# Fitting a nanobody to a GNAT acetyltransferase

The target is a GNAT family N-acetyltransferase from Marinoscillum, or possibly one domain of it. The binder is a 126-residue nanobody, numbered sequentially rather than by an antibody scheme.

Target sequence: MSFEPMHQNVEKSQFELNHKGHTALLLYKQNKGSKRIYLVHTEVPEAIQNEGVGQQLVKEALDFVVQNELKVVPLCPLVIAYLKRHPAYHGVIDESSKKDFVR

Starting nanobody: QVQLQESGGGLVQAGGSLRLSCAASGNTELLLAEGWYRQAPGKERELVASIAFNGLTNYADSVKGRFTISRDNAKNTVYLQMNSLKPEDTAVYYCAAALLRRGGGGYVTRGDFDYWGQGTQVTVSS

Folding the sequences together gives this model.
């Protein structure tokens, strides 16, 4: 609610969230025709760190995964940590990664 | 497990052009980035150019404006177009690839290349 909505930059293969004139991003890779999306790397500018921007970006990216009936392969540490704290998303974790979330 | 095969090297006169190719096979779904390195006799291997899966490129200062890296995703092949070649460009050129992995940072800042081709000789005569 204090955040502008995330948008997808298809050209750069990244999700973006603008906040206070700065852009946080989550780089992804989805091969053509695949339902599998890799969430690769997150960058949150220092000026807006510790304001929940990274958490919000990950949440909206996972909501995108749910809405588009995709399966996520989490490679970014922030996404991995978020998924560990939010089991409701575990249904969209790609089968190849599910074993990492059962401990 | 990606295999890389270079081709296109050879002997060329200064001012000439060559196009190197690097075909990737195996588990190419995981490719993060590919690049070209070169090593002249008695020198350390140096990055020449790289291209990430999303198209972002980098070039060594010594080749900017003369070399162009590109990728044909349908063929899983990366090209290095080398124009205005100089004797100083003489080296063995290696194709390299980095794969996506857990805990990865930005591919530019954390991109140790995991897989290497056999190398192809480029010789530029004066």
């Amino acid at each position: 609610m204090s955040f502008e909505p995330m948008h997808q930059n298809v050209e750069k293969s990244q999700f973006e969230l603008n906040h206070k004139g700065h852009t946080a991003l989550l780089l992804y890779k989805q091969n053509k025709g695949s339902k599998r999306i890799y969430l690769v790397h997150t960058e949150v500018p220092e000026a807006i760190q510790n304001e929940g921007v990274g958490q919000q970006l990950v949440k909206e990216a996972l909501d995108f995964v749910v809405q588009n009936e995709l399966k996520v392969v989490p490679l970014c540490p922030l996404v991995i940590a978020y998924l560990k704290r939010h089991p409701a998303y575990h249904g969209v974790i790609d089968e190849s990664s599910k074993k990492d979330f059962v401990r | 497990q990606v295999q890389l095969q270079e081709s296109g090297g050879g002997l060329v006169q200064a001012g000439g052009s060559l196009r190197l190719s690097c075909a990737a096979s195996g588990n190419t779904e995981l490719l993060l980035a590919e690049g070209w390195y070169r090593q002249a006799p008695g020198k350390e291997r140096e990055l020449v150019a790289s291209i990430a899966f999303n198209g972002l490129t980098n070039y060594a200062d010594s080749v900017k404006g003369r070399f162009t890296i590109s990728r044909d995703n349908a063929k899983n092949t990366v090209y290095l177009q080398m124009n205005s070649l100089k004797p100083e460009d003489t080296a063995v050129y290696y194709c390299a690839a980095a794969l996506l992995r857990r805990g990865g940072g930005g591919y530019v800042t954390r991109g140790d290349f995991d897989y290497w081709g056999q190398g192809t000789q480029v010789t530029v005569s004066s």

The site spans target strands carrying Leu27, Lys29, Arg36, Tyr38, Val40 and His41, with loop residue Leu75 and helix residues Lys12, Ile80 and Asp100. All three of the nanobody's binding loops, CDR1 to CDR3, reach it. Every structure and change in binding here is a prediction, not a measurement.

## CDR3 and CDR2 against the target

The first variant is Leu100→Ile + Gly104→Pro + Gly106→Ser, all in CDR3. Leu100 rests against the target's Lys29, Tyr38, Val40 and Leu75, Gly104 has no steady partner, and Gly106 grazes the target's His41. The predicted effect is strongly negative, leaving no reliable pose. Isoleucine branches closer to the backbone and proline stiffens a loop, but neither can be singled out.

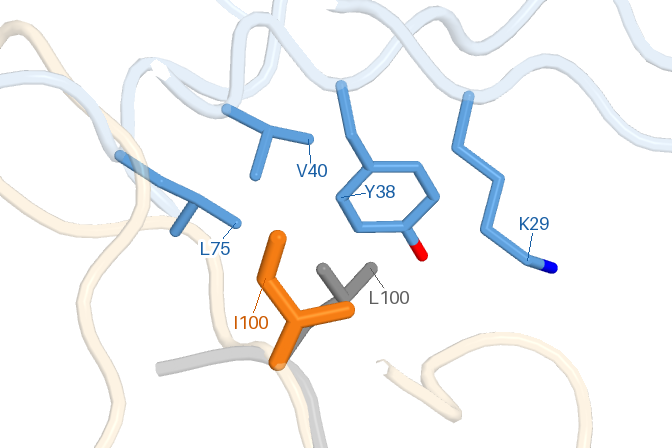
Leu100→Ile, overlaid on the earlier pose, with the old side chain gray, the new one orange and target Lys29, Tyr38, Val40 and Leu75 blue. These views use one predicted model apiece and draw its polar contacts as dashes; some don't hold up in repeat predictions, and the text doesn't count them.

Next, Gly104→Leu alone puts a hydrophobic side chain on that unengaged glycine. Against the starting design, the predicted effect is large and negative. The binder's placement becomes uncertain, and the contacts do not explain why.

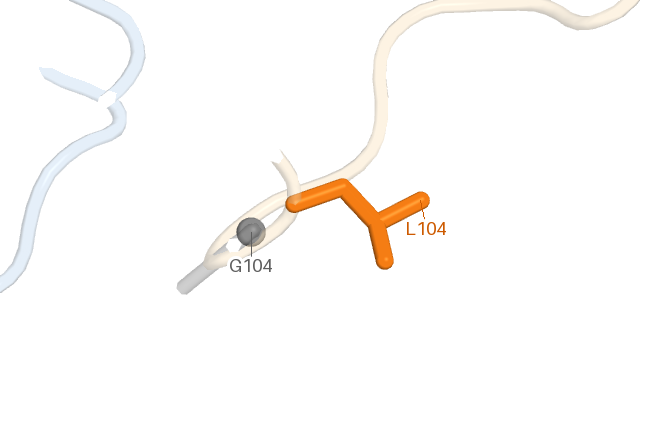
Gly104→Leu, with no target residue near enough to draw.

In CDR2, Phe53→His replaces a ring lying against the target's Leu27, Tyr28 and Lys29. The predicted effect is sharply negative, with no dependable complex. Histidine is smaller and more polar, so it probably covers this patch less well.

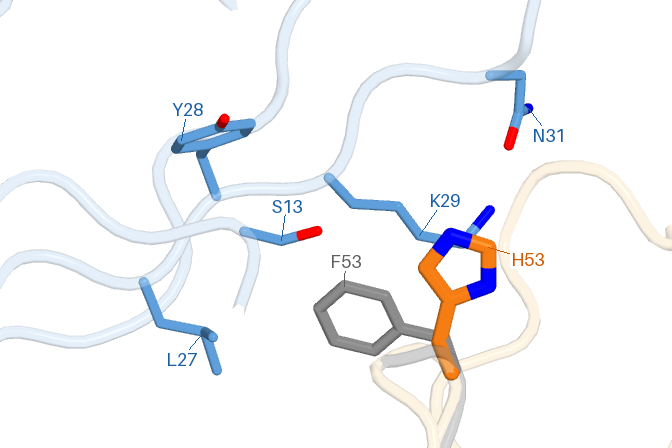
Phe53→His, overlaid on the earlier pose, with target Ser13, Leu27, Tyr28, Lys29 and Asn31.

Arg101→Asp + Gly103→Glu + Gly105→Asp makes CDR3 more acidic. Arg101 brushes the target's Leu75, Gly103 hydrogen-bonds to Leu75 backbone to backbone, and Gly105 skims the target's His41. A strongly negative predicted effect follows, and the pose is unresolved. Repulsion from the target's Asp100 is one possible cause, and lost glycine flexibility another.

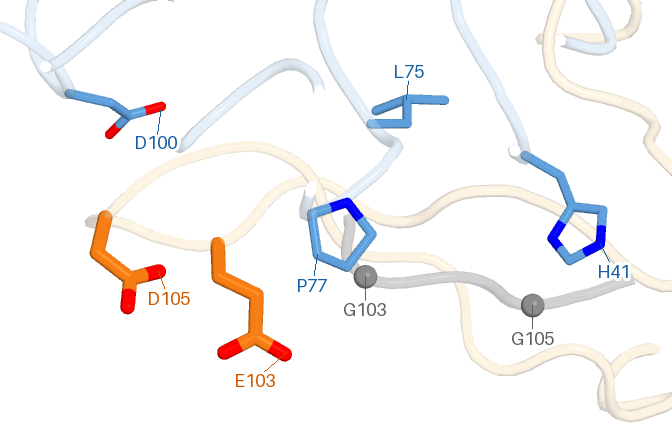
Gly103→Glu and Gly105→Asp, overlaid on the earlier pose, with target His41, Leu75, Pro77 and Asp100.

Phe53→Arg offers the target's Leu27, Tyr28 and Lys29 a long, charged chain in place of the ring. The predicted effect is heavily negative, and no convincing pose emerges. Together with histidine, this suggests that the patch prefers a nonpolar partner.

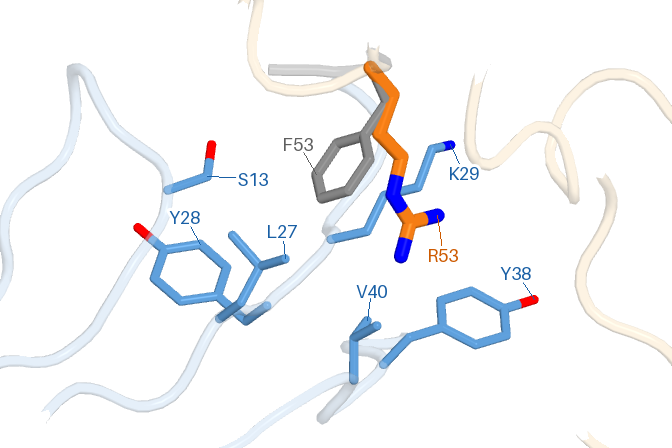
Phe53→Arg, overlaid on the earlier pose, with target Ser13, Leu27, Tyr28, Lys29, Tyr38 and Val40.

Leu31→Phe + Leu100→Ile + Gly104→Gln changes a CDR1 residue that just reaches the target's Lys29, the leucine against the target's Tyr38 and its neighbors, and the free glycine. The predicted effect is strongly negative, without a trustworthy pose. Ile100 is shared with the first variant, but both also alter Gly104, so the cause stays open.

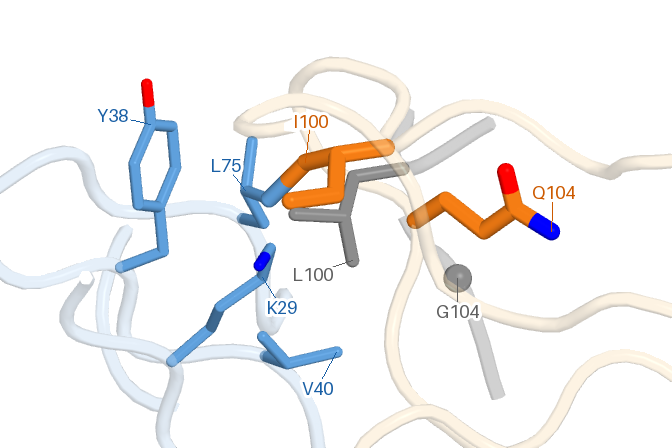
Leu100→Ile and Gly104→Gln, with target Lys29, Tyr38, Val40 and Leu75.

## CDR3 beside the target's Leu75 and Asp100

Arg102→Gly removes a side chain that lies along the target's Ile80 and Asp100 and forms a salt bridge with the latter. Its predicted effect is large and negative, and the binder finds no settled position. Arginine likely anchors the loop in two ways, with its hydrocarbon stem and its charged tip.

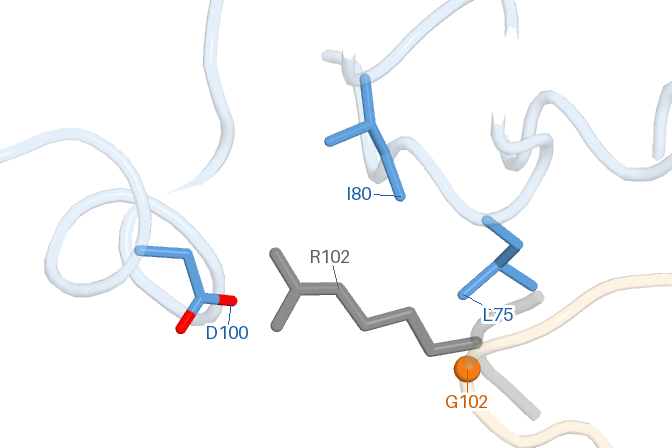
Arg102→Gly, with target Leu75, Ile80 and Asp100.

Gly103→Lys alters the residue whose backbone pairs with the target's Leu75. Here the predicted effect is severely negative, with no credible pose. Even a charge complementary to the target's Asp100 does not help, perhaps because this turn needs glycine's small size or backbone freedom.

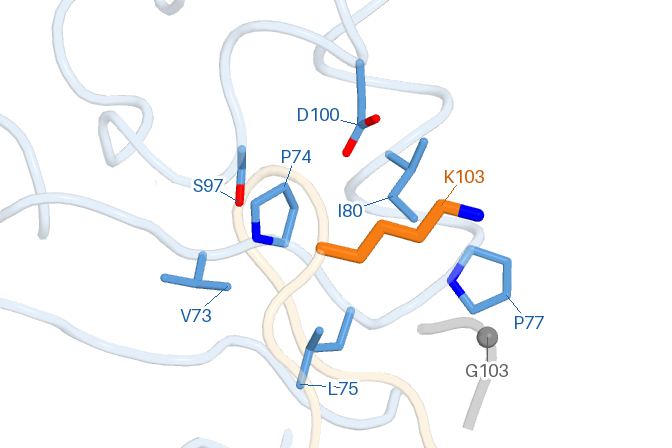
Gly103→Lys, overlaid on the earlier pose, with target residues including Pro74, Leu75, Ile80 and Asp100.

## Around the target's Lys29 and His41

Thr28→Val swaps a hydroxyl for a methyl group in CDR1, where the threonine only grazes the target's Lys29. The predicted effect is positive, and this becomes the best design so far. Val28 makes equally little contact, but the binder's Leu31 gains a hydrogen bond from its backbone to Lys29. The benefit may be indirect, through how the loop sits.

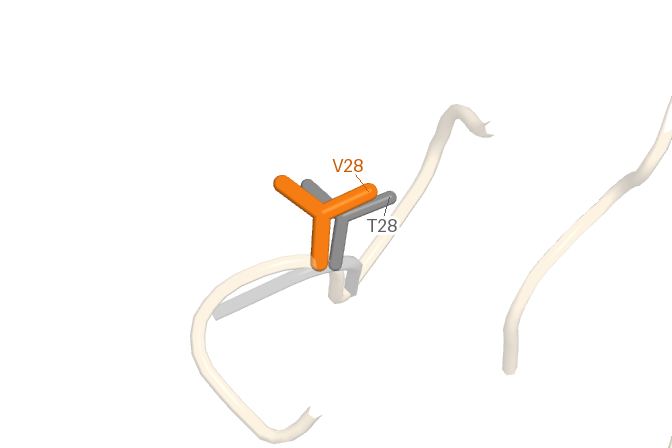
Thr28→Val, with no target residue close enough to show.

With Val28 in place, Gly105→Arg lengthens a CDR3 residue that lightly touches the target's Val40 and His41. The predicted effect is neutral, so the substitution is not kept. Arg105 bonds to His41 through its backbone, an interaction that does not use the new side chain.

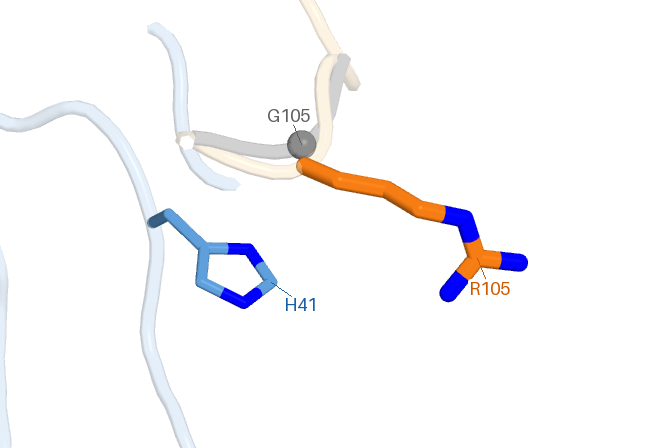
Gly105→Arg, with target His41.

Leu32→Phe + Gly105→Arg + Asp114→Gly combines that substitution with changes at a CDR1 and a CDR3 position lacking steady target contact. This time the predicted effect is positive, and all three enter the best design so far.

Phe32 brushes the target's Leu27 and Val40, Arg105 grazes His41, and Gly114 stays out of contact. The binder's Gly104 gains a backbone hydrogen bond to the target's His41, while its Leu100 leaves the target's Lys29. Since Arg105 alone was neutral, the gain probably involves one or both of the other substitutions.

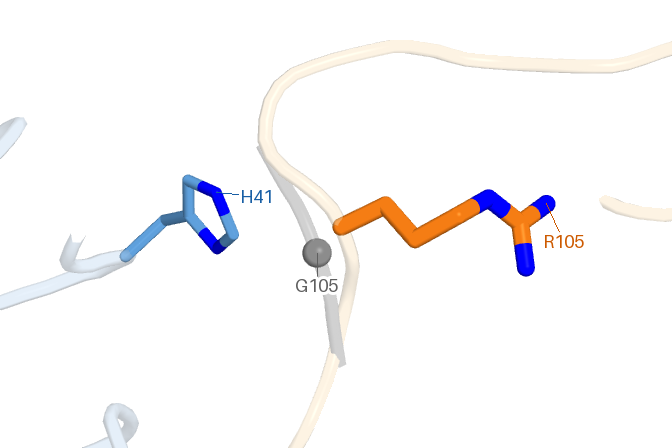
Gly105→Arg within the triple substitution, with target His41.

## The edges of CDR2 and the middle of CDR3

Leu56→Arg adds charge at a CDR2 position with no regular target partner. The predicted effect is negligible, and leucine stays. Arginine makes no steady contact either, which likely explains the indifference.

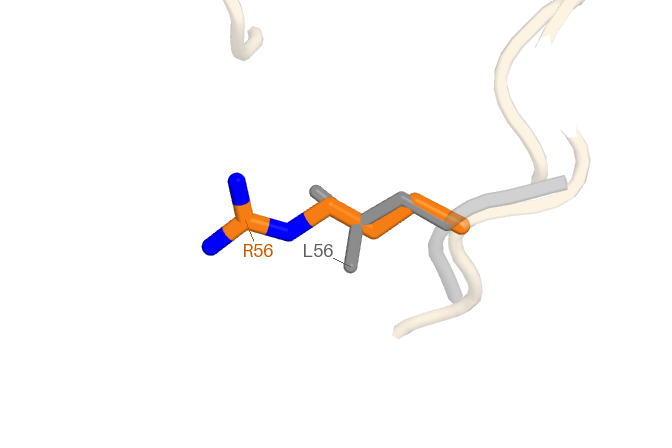
Leu56→Arg, with no target residue within drawing range.

Now comes Ala52→Ile + Gly104→Leu + Arg110→Glu. Ala52 and Arg110 have no lasting target contacts, while Gly104 holds its backbone bond to the target's His41. The predicted effect is positive, and the trio carries forward as the best design so far.

Leu104 keeps that bond and settles against the target's Val40, a natural hydrophobic pairing, while Ile52 and Glu110 remain unengaged. The binder's Phe53 reaches the target's Ser13, Arg105 leans on His41, and Asn54 trades contact with Leu27 for a renewed hydrogen bond to the Lys12 backbone. In exchange, the binder's Leu100 loses the target's Val40, and Gly103 loses its bond to Leu75.

Gly104→Leu was strongly unfavorable in the starting design, so its value seems to depend on its surroundings. Earlier changes may have repositioned the loop, or its two companions may matter; none can claim the gain alone.

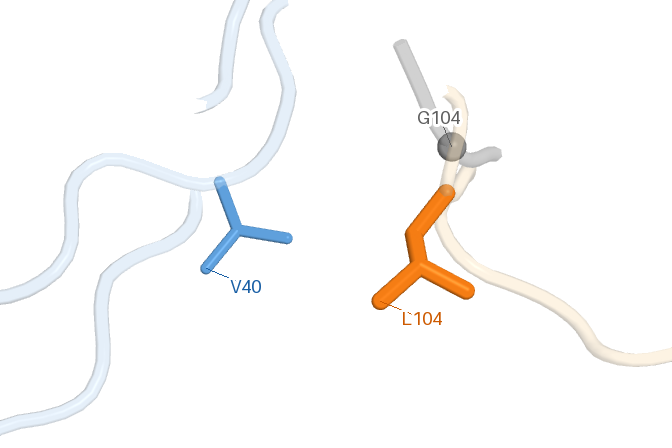
Gly104→Leu, with target Val40.

## CDR2 near the target's Lys12, and the neighboring loops

Asn54→His replaces the side chain that hydrogen-bonds to the backbone of the target's Lys12. The predicted effect is essentially neutral, and asparagine is retained. His54 instead lies against the target's Lys12 and Ser13, while the binder's Phe32 gains Leu27 and Phe53 loses Tyr28. The gains and losses plausibly cancel.

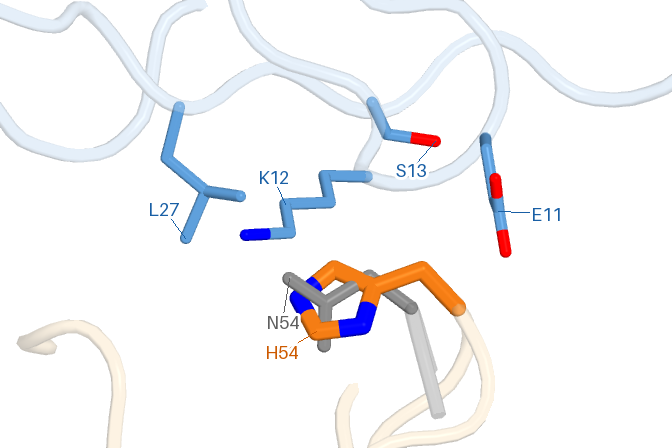
Asn54→His, with target Glu11, Lys12, Ser13 and Leu27.

Asn54→Tyr + Leu100→Asn + Gly103→Ser changes that same hydrogen-bonding residue, the leucine against the target's Tyr38 and Leu75, and the glycine now only brushing Leu75. The predicted effect is strongly negative, and the pose becomes unreliable. A polar amide may suit that hydrophobic surface poorly, though tyrosine's bulk or the loss of glycine could also be responsible.

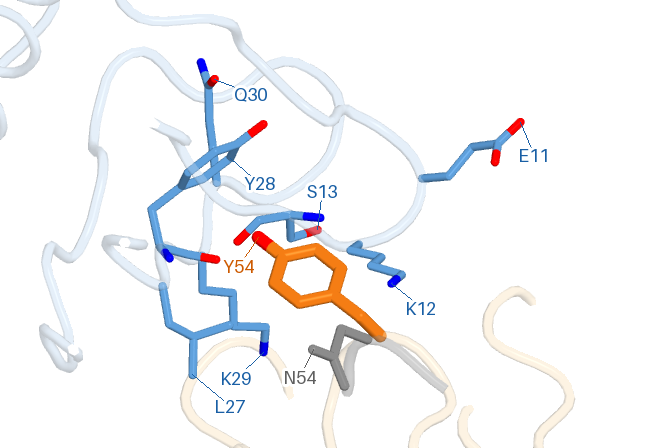
Asn54→Tyr, overlaid on the earlier pose, with target residues including Lys12, Ser13, Leu27 and Lys29.

Val28→Glu + Phe53→Ser + Arg102→Ala touches all three loops. Val28 grazes the target's Lys29, Phe53 covers Ser13, Leu27, Tyr28 and Lys29, and Arg102 lies against Leu75 and Ile80 while pairing with Asp100. The predicted effect is large and negative.

Glu28 still only grazes the target's Lys29, Ser53 keeps just Lys29, and Ala102 merely brushes Leu75. The binder's Phe32 and Asn54 move against the target's Leu27, but Asn54 loses its bond to Lys12. Losing the ring and the salt bridge is the likely cost, consistent with the single substitutions at those positions.

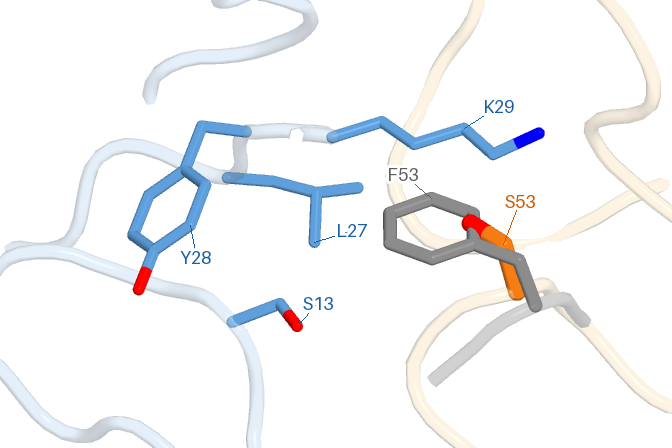
Phe53→Ser, with target Ser13, Leu27, Tyr28 and Lys29.

## What this target wants

The best design overall carries Thr28→Val + Leu32→Phe + Ala52→Ile + Gly104→Leu + Gly105→Arg + Arg110→Glu + Asp114→Gly. Its interface is confidently modelled, and its predicted binding is far better than the starting design's.

Final nanobody: QVQLQESGGGLVQAGGSLRLSCAASGNVELLFAEGWYRQAPGKERELVASIIFNGLTNYADSVKGRFTISRDNAKNTVYLQMNSLKPEDTAVYYCAAALLRRGLRGYVTEGDFGYWGQGTQVTVSS

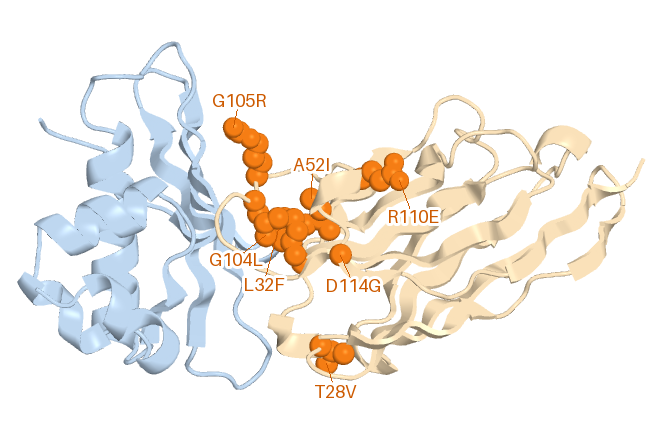
The final complex, with the target pale blue, the binder pale orange and side chains that differ from the start as orange spheres.

The predictions favor a nonpolar ring at binder position 53, over the target's Leu27 to Lys29, and arginine at 102, reaching the target's Asp100. They also support keeping Leu100 against the target's Tyr38 and Leu75, though it was never changed alone, and glycine at 103.

In CDR1, the binder's Glu29 forms a salt bridge with the target's Arg36 and hydrogen-bonds to Tyr38, which the binder's Leu30 also contacts; neither binder residue was varied. Valine is preferred to threonine at binder position 28, while 54 accepts asparagine or histidine. Leucine at 104 can cover the target's Val40, but was favorable only alongside other changes.

The predictions argue against polar replacements for the binder's Phe53, shortening Arg102, adding a side chain at Gly103, and clustering acidic residues in the CDR3 stretch near the target's Asp100.